Scientist: The target is a carrier domain-containing protein from Actinomycetes: MTTTDSIRKYLEDRFLFEFDDSITPDTDLFKAGVIDSFGYVRMMKFLESEFSVKITSEDILTNVFVSLNAIDGFVQKKISAS

The starting antibody Fv, numbered sequentially along each chain, is: VH: QVQLQESGPGLVKPSETLSLTCTVSGFSSKKLIVHWVRQAPGKGLEWLGVILYDGEAAYNTPFTSRLTISVDTSKNQFSLKLSSVTAADTAVYYCAREKGIALGHWGQGTLVTVSS VL: EIVLTQSPDFQSVTPKEKVTITCRASQSITYYLHWYQQKPDQSPKLLIKHADESASGIPSRFSGSGSGTDFTLTINSLEAEDAATYYCQQMIITNVTFGQGTKLEIK

Here is the predicted structure of the unmutated complex.
């Protein structure tokens, strides 16, 4: 299972939606109402556990990665740096 | 149509615990996110904390030692308890529902006065 | 903590005027800035979300703009019913703060 597939499955299962023509990998999930502030924190904890990466408070405050593609890019960067 | 209503005692004695309930109706989703916000008389809005429907909560830093937010999912009721109150805790207390990281639905508010 | 500073604190206004209220964040919040209206003895009401998106049912005379640290709420043609206190609010994750408020009164 690819990194993107793992993140996609988590988002769909956790927030009870499916990516489609209206909610795409580039859709801002906050503006779409799919994800909320608390769900974002839970997602960050999932990313740390699933991909064995460390996400700091500074990462969260200075990097608002709100689409599937943005989240995947952030995770890939963290994996490469570890 | 989402509706929120706060309830609780209007008067609380200093050093005691303030207890409030927010009842949410018009919504059956397990995705409810509820915030508590207060407003001292003549003052601005102060965020207290947030709770997800499954019970996970986060609190504004000054309140972490005194504030507990909880939910009873069988009743769609969200509760706030603030311990060791002083006159500085006198305020109108609001609950509000988050969607899209904005607070689009607010209760009417309930005034709590802390007085001897 | 992200501090939001509104300007002005208070403004006496005349109907049909264009009114501008500003909100400055102590660090970038991209566009996760919201505006609320609160009339006396009422709950806050969401006007603008995500800097420039009107909430449902909000009159078109209300508009928002800005990103990063500098945000503006504009009332293009003030009506008497717009006398209220206006708050900006940021919500990035569980870091939630409100500006101190801007009170508009009718002359």
């Amino acid at each position: 299972m690819t990194t993107t597939d793992s993140i996609r499955k988590y988002l769909e299962d956790r927030f009870l939606f499916e990516f489609d023509d209206s909610i795409t990998p580039d859709t801002d999930l906050f503006k779409a109402g799919v994800i909320d502030s608390f769900g974002y924190v839970r997602m960050m904890k999932f990313l740390e556990s699933e991909f064995s990466v460390k996400i700091t408070s500074e990462d969260i405050l200075t990097n608002v990665f709100v689409s599937l593609n943005a989240i995947d890019g952030f995770v890939q960067k963290k994996i490469s740096a570890s | 149509q989402v509706q929120l209503q706060e309830s609780g005692p209007g008067l609380v004695k200093p050093s005691e615990t303030l207890s409030l309930t927010c009842t949410v109706s018009g919504f059956s989703s397990k995705k409810l996110i509820v915030h508590w916000v207060r407003q001292a008389p003549g003052k601005g809005l102060e965020w207290l904390g947030v709770i997800l429907y499954d019970g996970e909560a986060a609190y504004n830093t000054p309140f972490t030692s005194r504030l507990t937010i909880s939910v009873d999912t069988s009743k769609n009721q969200f509760s706030l308890k603030l311990s060791s109150v002083t006159a500085a805790d006198t305020a109108v207390y609001y609950c509000a529902r988050e969607k899209g990281i904005a607070l689009g639905h607010w209760g009417q508010g309930t005034l709590v006065t802390v007085s001897s | 903590e992200i501090v939001l500073t509104q300007s002005p604190d208070f403004q006496s206004v005349t109907p049909k005027e264009k009114v501008t209220i500003t909100c400055r964040a102590s660090q970038s919040i991209t566009y996760y800035l919201h505006w609320y209206q609160q009339k006396p003895d009422q709950s806050p009401k969401l006007l603008i979300k995500h800097a420039d998106e009107s909430a449902s049912g909000i009159p078109s005379r209300f508009s928002g703009s800005g990103s990063g640290t500098d945000f503006t709420l504009t009332i293009n043609s003030l009506e008497a019913e717009d006398a209220a206190t206006y708050y900006c609010q940021q919500m990035i994750i569980t870091n939630v703060t409100f500006g101190q408020g801007t009170k508009l009164e009718i002359k």

Colleague: All the structures and outcomes here are computed predictions, with no experiment to confirm them.

Scientist: Any binding penalty from heavy-chain L52I + G100Y + light-chain H50R + I93R?

Colleague: Yes, a predicted penalty. Originally, light-chain Ile93 rests against target Tyr40, Val41 and Ile60, a nonpolar patch that may suit charged arginine poorly. The variant has no reliable bound structure, so the cause is uncertain. The starting design remains the current lead.

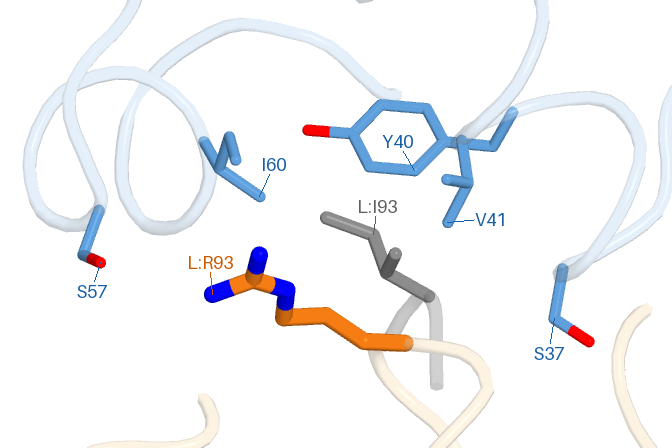
Light-chain I93R, with the old side chain gray, the new one orange, and target residues including Tyr40, Val41 and Ile60 blue. These views use one predicted model apiece and draw its polar contacts as dashes; the text follows the consensus of the predictions, so the two can differ.

Scientist: Does heavy-chain E98Y + light-chain Y31R sacrifice binding strength?

Colleague: Yes, predicted strength falls. Heavy-chain Glu98 hydrogen-bonds to the backbone and side chain of target Ser37, and light-chain Tyr31 to target Asp28. The replacements may disrupt those bonds, though the variant cannot be placed with confidence.

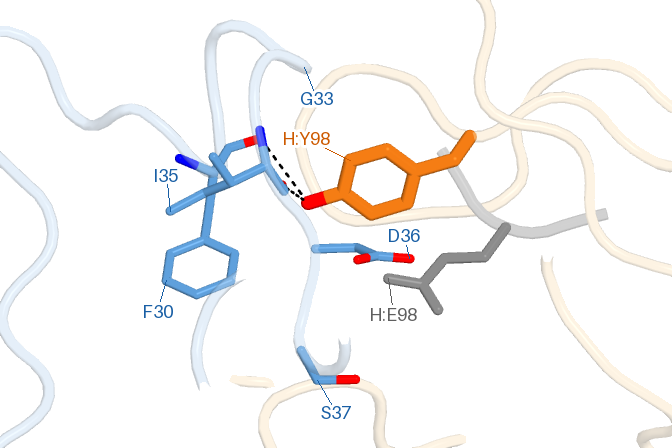
Heavy-chain E98Y beside target Phe30, Asp36 and Ser37.

Scientist: Is heavy-chain K31F + E56I + E98D + light-chain T94I likely to strengthen binding?

Colleague: No, it is predicted to weaken it, and no dependable complex emerges. Isoleucine cannot keep heavy-chain Glu56's salt bridge to target Arg42, and the shorter heavy-chain Asp98 may not reach target Ser37.

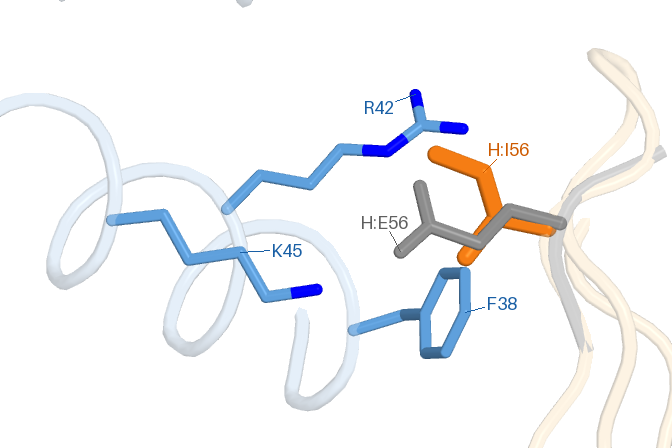
Heavy-chain E56I, overlaid on the earlier design's pose, near target Phe38, Arg42 and Lys45.

Scientist: I'm worried heavy-chain V50T + D54S might wreck binding. Should I be?

Colleague: No, predicted binding is about the same, so the current lead stays. Heavy-chain Thr50 meets target Phe38 as the similarly shaped valine did. Heavy-chain Ser54 gives up salt bridges to target Arg14 and Arg42, while light-chain Ile92 gains contact with target Val64. Either those bridges add little or their loss is offset.

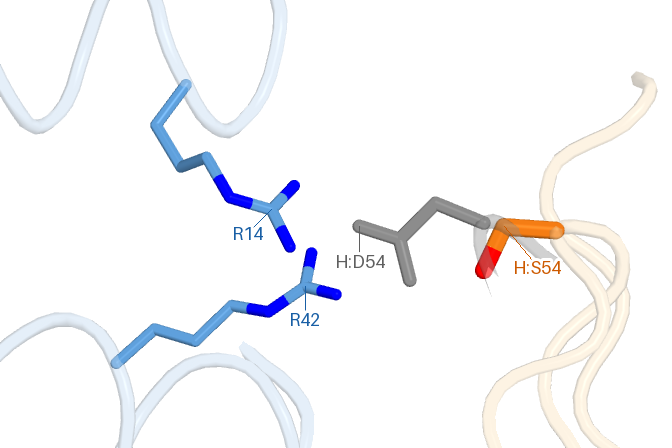
Heavy-chain D54S with target Arg14 and Arg42.

Scientist: Is there a binding cost to heavy-chain E56Q + light-chain H50D + I93Y?

Colleague: Yes, a cost is predicted. Heavy-chain Gln56 lacks the charge that paired with target Arg42, and light-chain Tyr93 brings a bulky ring where isoleucine sat. Either could matter, but the bound arrangement is too uncertain to tell.

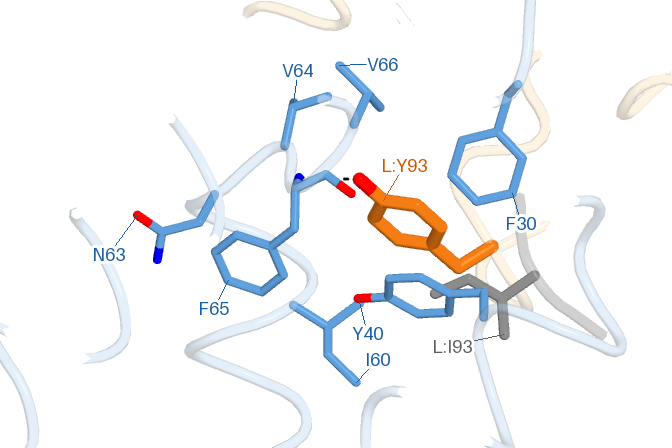
Light-chain I93Y among target Phe30, Tyr40, Ile60 and Val64.

Scientist: Does heavy-chain E98N + light-chain Y32V + M91A give up binding strength?

Colleague: Yes, modelled binding weakens, with no trustworthy placement on the target. All three side chains shrink. That may cost heavy-chain Glu98's bonds to target Ser37, or light-chain Tyr32's coverage of target Phe30 and Val64.

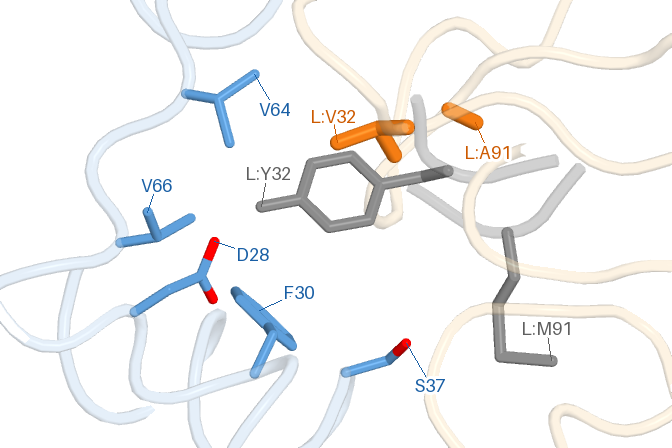
Light-chain Y32V + M91A with target Asp28, Phe30, Ser37 and Val64.

Scientist: Should heavy-chain D54K + E56D + G100K + light-chain N95D strengthen binding?

Colleague: No, weaker binding is expected. Heavy-chain Lys54 puts a positive charge where aspartate paired with target Arg14 and Arg42. Repulsion is plausible, but there is no firm structure to show it.

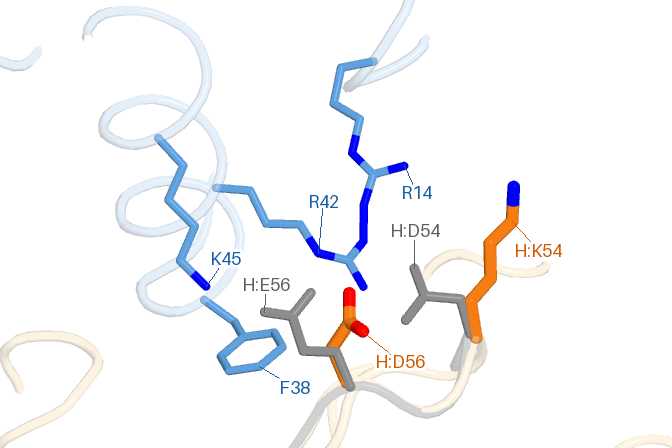
Heavy-chain D54K + E56D, overlaid on the earlier design's pose, near target Arg14, Phe38 and Arg42.

Scientist: Should I worry that heavy-chain I33V + L52A might ruin binding?

Colleague: No, it is predicted to enhance it, and this becomes the current lead. Heavy-chain Val33 keeps target Asp36 and now also touches target Phe38, which heavy-chain Ala52 still contacts. Heavy-chain Glu98 is no longer close to the like charge of target Asp36. The smaller side chains may let the target's ring settle more comfortably.

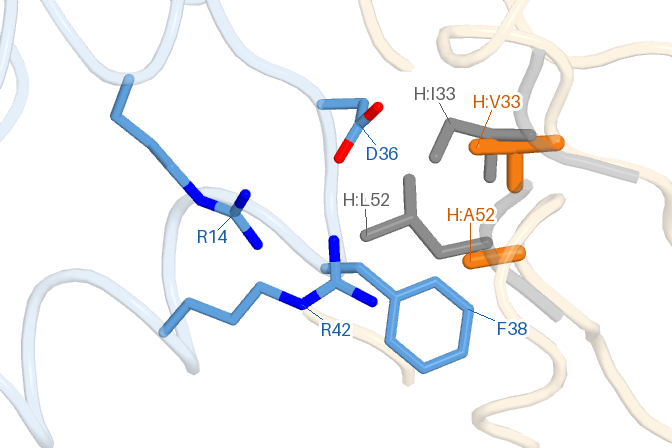
Heavy-chain I33V + L52A around target Asp36, Phe38 and Arg42.

Scientist: Any penalty from adding heavy-chain A57T + light-chain T94V?

Colleague: None is predicted, and no bonus either, so this variant is set aside. Heavy-chain position 57 still only grazes target Phe38. Light-chain Val94, much like threonine in shape, keeps the same contacts with target Ser37 and Phe38.

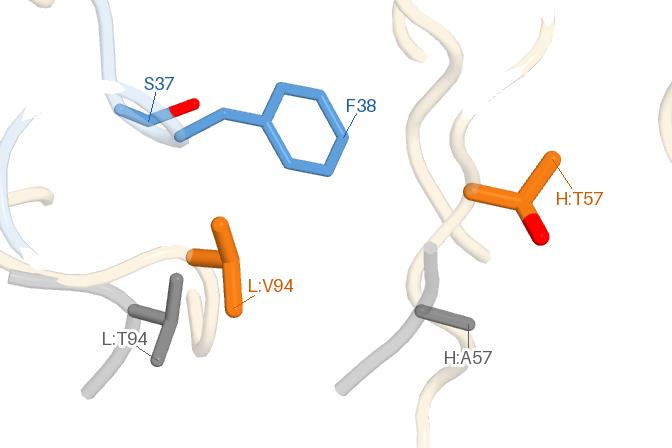
Heavy-chain A57T + light-chain T94V beside target Ser37 and Phe38.

Scientist: Does heavy-chain V33W + E98D + light-chain I92F sacrifice strength?

Colleague: Yes, predicted binding drops sharply, and no convincing complex forms. Tryptophan may crowd the spot where heavy-chain Val33 meets target Asp36 and Phe38, while shortening heavy-chain Glu98 again threatens its bonds to target Ser37.

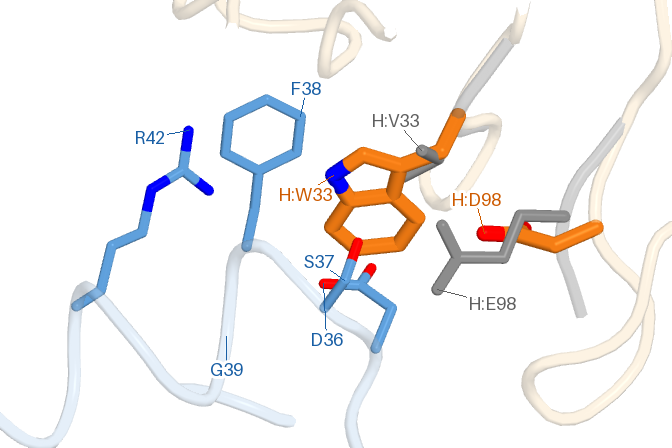
Heavy-chain V33W + E98D, overlaid on the earlier design's pose, near target Asp36, Ser37 and Phe38.

Scientist: Is heavy-chain A52P + A58L + light-chain D52Y + I93W likely to tighten binding?

Colleague: No, the prediction is weaker binding. Light-chain Trp93 reaches target Phe30 and Ile60 as well as Tyr40, light-chain Tyr52 hydrogen-bonds to target Lys31, and heavy-chain Leu58 presses against target Phe38. But heavy-chain Glu56 loses both that ring and its salt bridge to target Arg42, which may outweigh the gains.

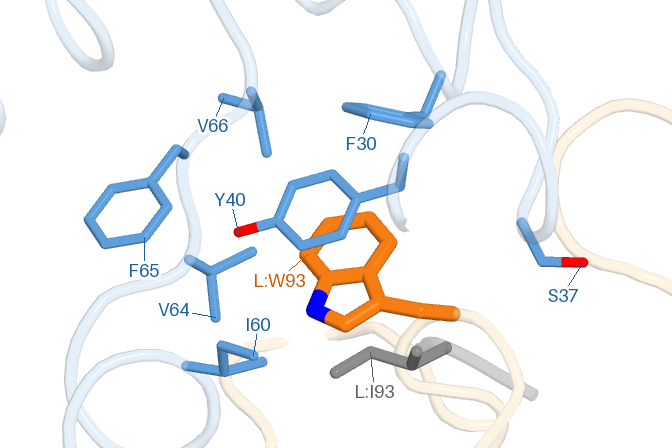
Light-chain I93W among target Phe30, Tyr40 and Ile60.

Scientist: I'm worried heavy-chain I101N + light-chain I29V + Y32L + T94V might spoil binding. Will it?

Colleague: No, computed binding improves, making this the current lead. Heavy-chain Asn101 keeps target Phe30 but leaves Asp36. Light-chain Leu32 loses the hydrogen bond to target Asp28 and contact with Val66, yet still covers Phe30 and Val64. Light-chain Val94 trades target Ser37 for Val41, and heavy-chain Lys31 and Lys99 pick up target Leu16 and Gly33, respectively. Better overall packing is plausible, though no single replacement can take the credit.

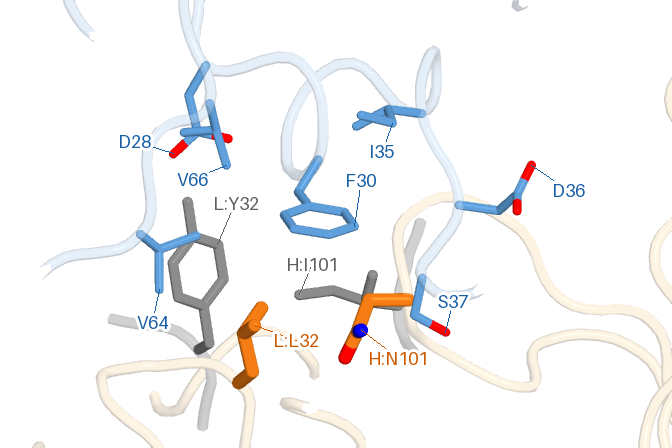
Heavy-chain I101N + light-chain Y32L with target Asp28, Phe30, Asp36 and Val64.

Scientist: Does heavy-chain D54E + light-chain E53D + M91N carry a binding penalty?

Colleague: No, it brings a predicted bonus and becomes the current lead. Heavy-chain Glu54 keeps the bridge to target Arg42, while both light-chain replacements reduce their own contact. The benefit may be indirect: heavy-chain Ala58 now meets target Phe38, light-chain Tyr31 reaches target Val64, and heavy-chain Glu98, which had drifted back toward target Asp36, is clear of that charge again.

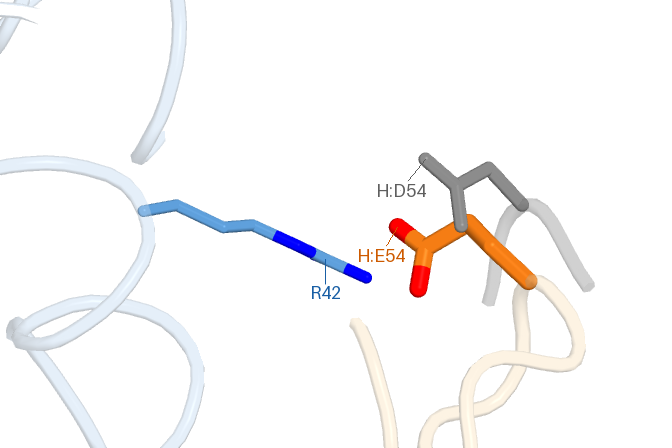
Heavy-chain D54E beside target Arg42.

Scientist: Is any strength lost with heavy-chain V34I + E56D + N101I?

Colleague: Yes, predicted strength declines. Heavy-chain Asp56 retains the salt bridge, and heavy-chain Ile101 adds contact with target Asp36 and Ser37. However, the contacts just gained by heavy-chain Ala58 and light-chain Tyr31 disappear, and heavy-chain Glu98 nears target Asp36 again, suggesting a poorer overall fit.

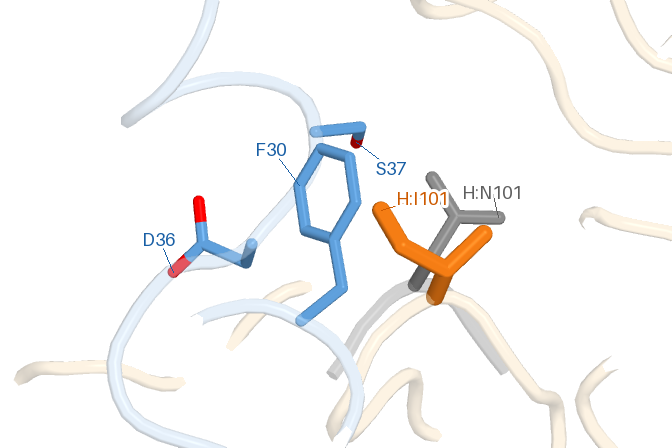
Heavy-chain N101I with target Phe30, Asp36 and Ser37.

Scientist: Is stronger binding likely from heavy-chain K31R + N101D + light-chain Y31K + V94Y?

Colleague: No, it is predicted to be far weaker, with no credible bound structure. Light-chain Tyr31 had engaged target Asp28, Lys31 and Val64, and lysine lacks its ring. Heavy-chain Asp101 also brings charge to a position facing target Phe30, and light-chain Tyr94 may crowd target Ser37 and Phe38. Any of these could contribute.

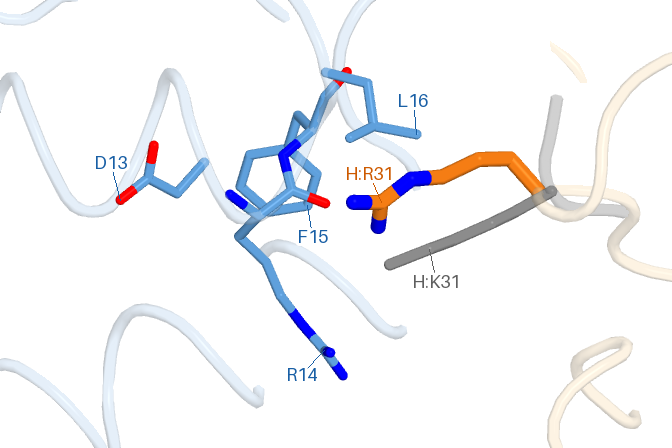
Heavy-chain K31R, overlaid on the earlier design's pose, near target Arg14, Phe15 and Leu16.

Scientist: Should I fear for binding with heavy-chain K99L + N101Y + light-chain T30S + I93L?

Colleague: Yes, binding is predicted to worsen. Heavy-chain Tyr101 spreads from target Phe30 onto Ile35, Asp36 and Ser37, but heavy-chain Leu99 loses target Gly33. Light-chain Leu93 loses target Leu61, and light-chain Val94 shifts from target Ser37 and Phe38 to Val41. The large ring may gain contact at its neighbours' expense.

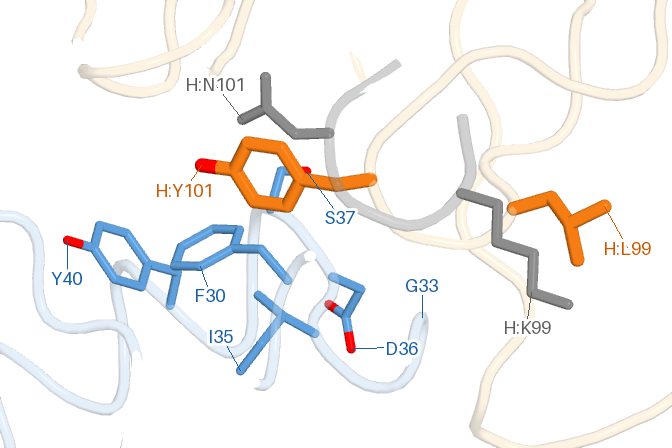
Heavy-chain K99L + N101Y with target Phe30, Gly33, Ile35, Asp36 and Ser37.

Scientist: Any binding penalty from heavy-chain E54D + light-chain T30G + D53T + I93L?

Colleague: None; it's a predicted bonus, and this becomes the current lead. Heavy-chain Asp54 still pairs with target Arg42. Light-chain Gly30 only brushes target Val64, light-chain Thr53 makes no lasting contact, and light-chain Leu93 keeps target Ile60 but loses Leu61. These contacts don't explain the gain.

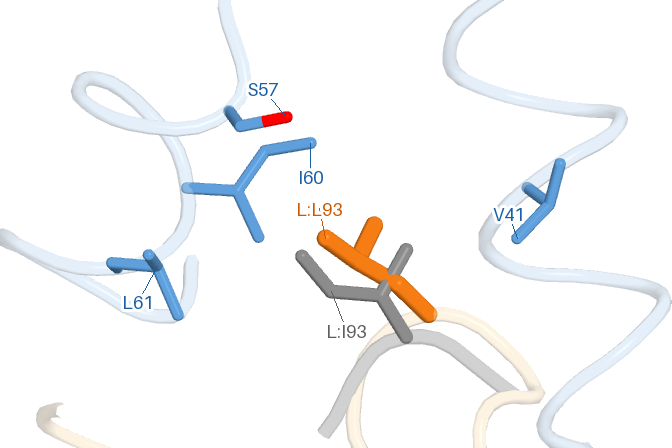
Light-chain I93L near target Val41, Ile60 and Leu61.

Scientist: Which design comes out best overall?

Colleague: That one, with a confidently modelled interface and far better predicted binding than the start. It carries heavy-chain I33V + L52A + I101N + light-chain I29V + T30G + Y32L + E53T + M91N + I93L + T94V.

Its sequence is: VH: QVQLQESGPGLVKPSETLSLTCTVSGFSSKKLVVHWVRQAPGKGLEWLGVIAYDGEAAYNTPFTSRLTISVDTSKNQFSLKLSSVTAADTAVYYCAREKGNALGHWGQGTLVTVSS VL: EIVLTQSPDFQSVTPKEKVTITCRASQSVGYLLHWYQQKPDQSPKLLIKHADTSASGIPSRFSGSGSGTDFTLTINSLEAEDAATYYCQQNILVNVTFGQGTKLEIK

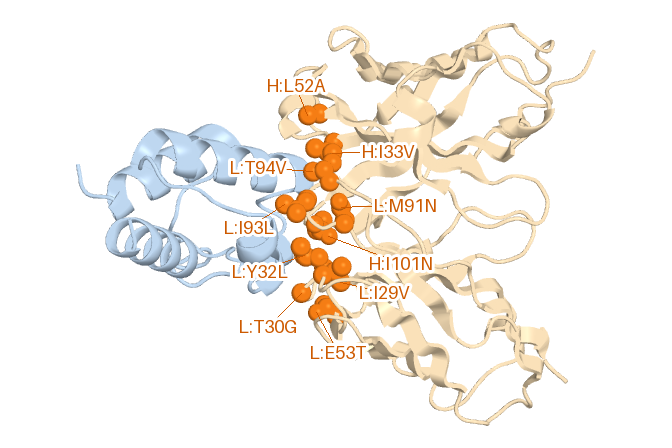
The whole final complex, with the target pale blue, the binder pale orange, and side chains that differ from the start as orange spheres.

Scientist: So what does this target want from a binder?

Colleague: The predictions favor compact side chains around target Phe38: heavy-chain Val33, Val50, Ala52 and Ala58, with light-chain Val94. They favor medium aliphatic residues on the neighbouring nonpolar surface, with light-chain Leu32 against target Phe30 and Val64, and light-chain Ile92 and Leu93 against target Ile60. Heavy-chain Asn101 adds a modestly sized, neutral contact with target Phe30.

For polar contacts, they favor heavy-chain Glu98 bonded to target Ser37, even though it ends up near target Asp36. They also favor heavy-chain Glu56 paired with target Arg42, and light-chain Tyr31 bonded to target Asp28. Either acidic residue serves at heavy-chain 54, whose salt bridging appears more dispensable.

Because the replacements came in groups, the cautions are inferences. The predictions argue against replacing those three polar anchors, putting large aromatics at heavy-chain 33 or 101 or light-chain 93 or 94, and pointing new charges at the nonpolar patches. They favor side chains that fit together over one large residue that touches more of the target.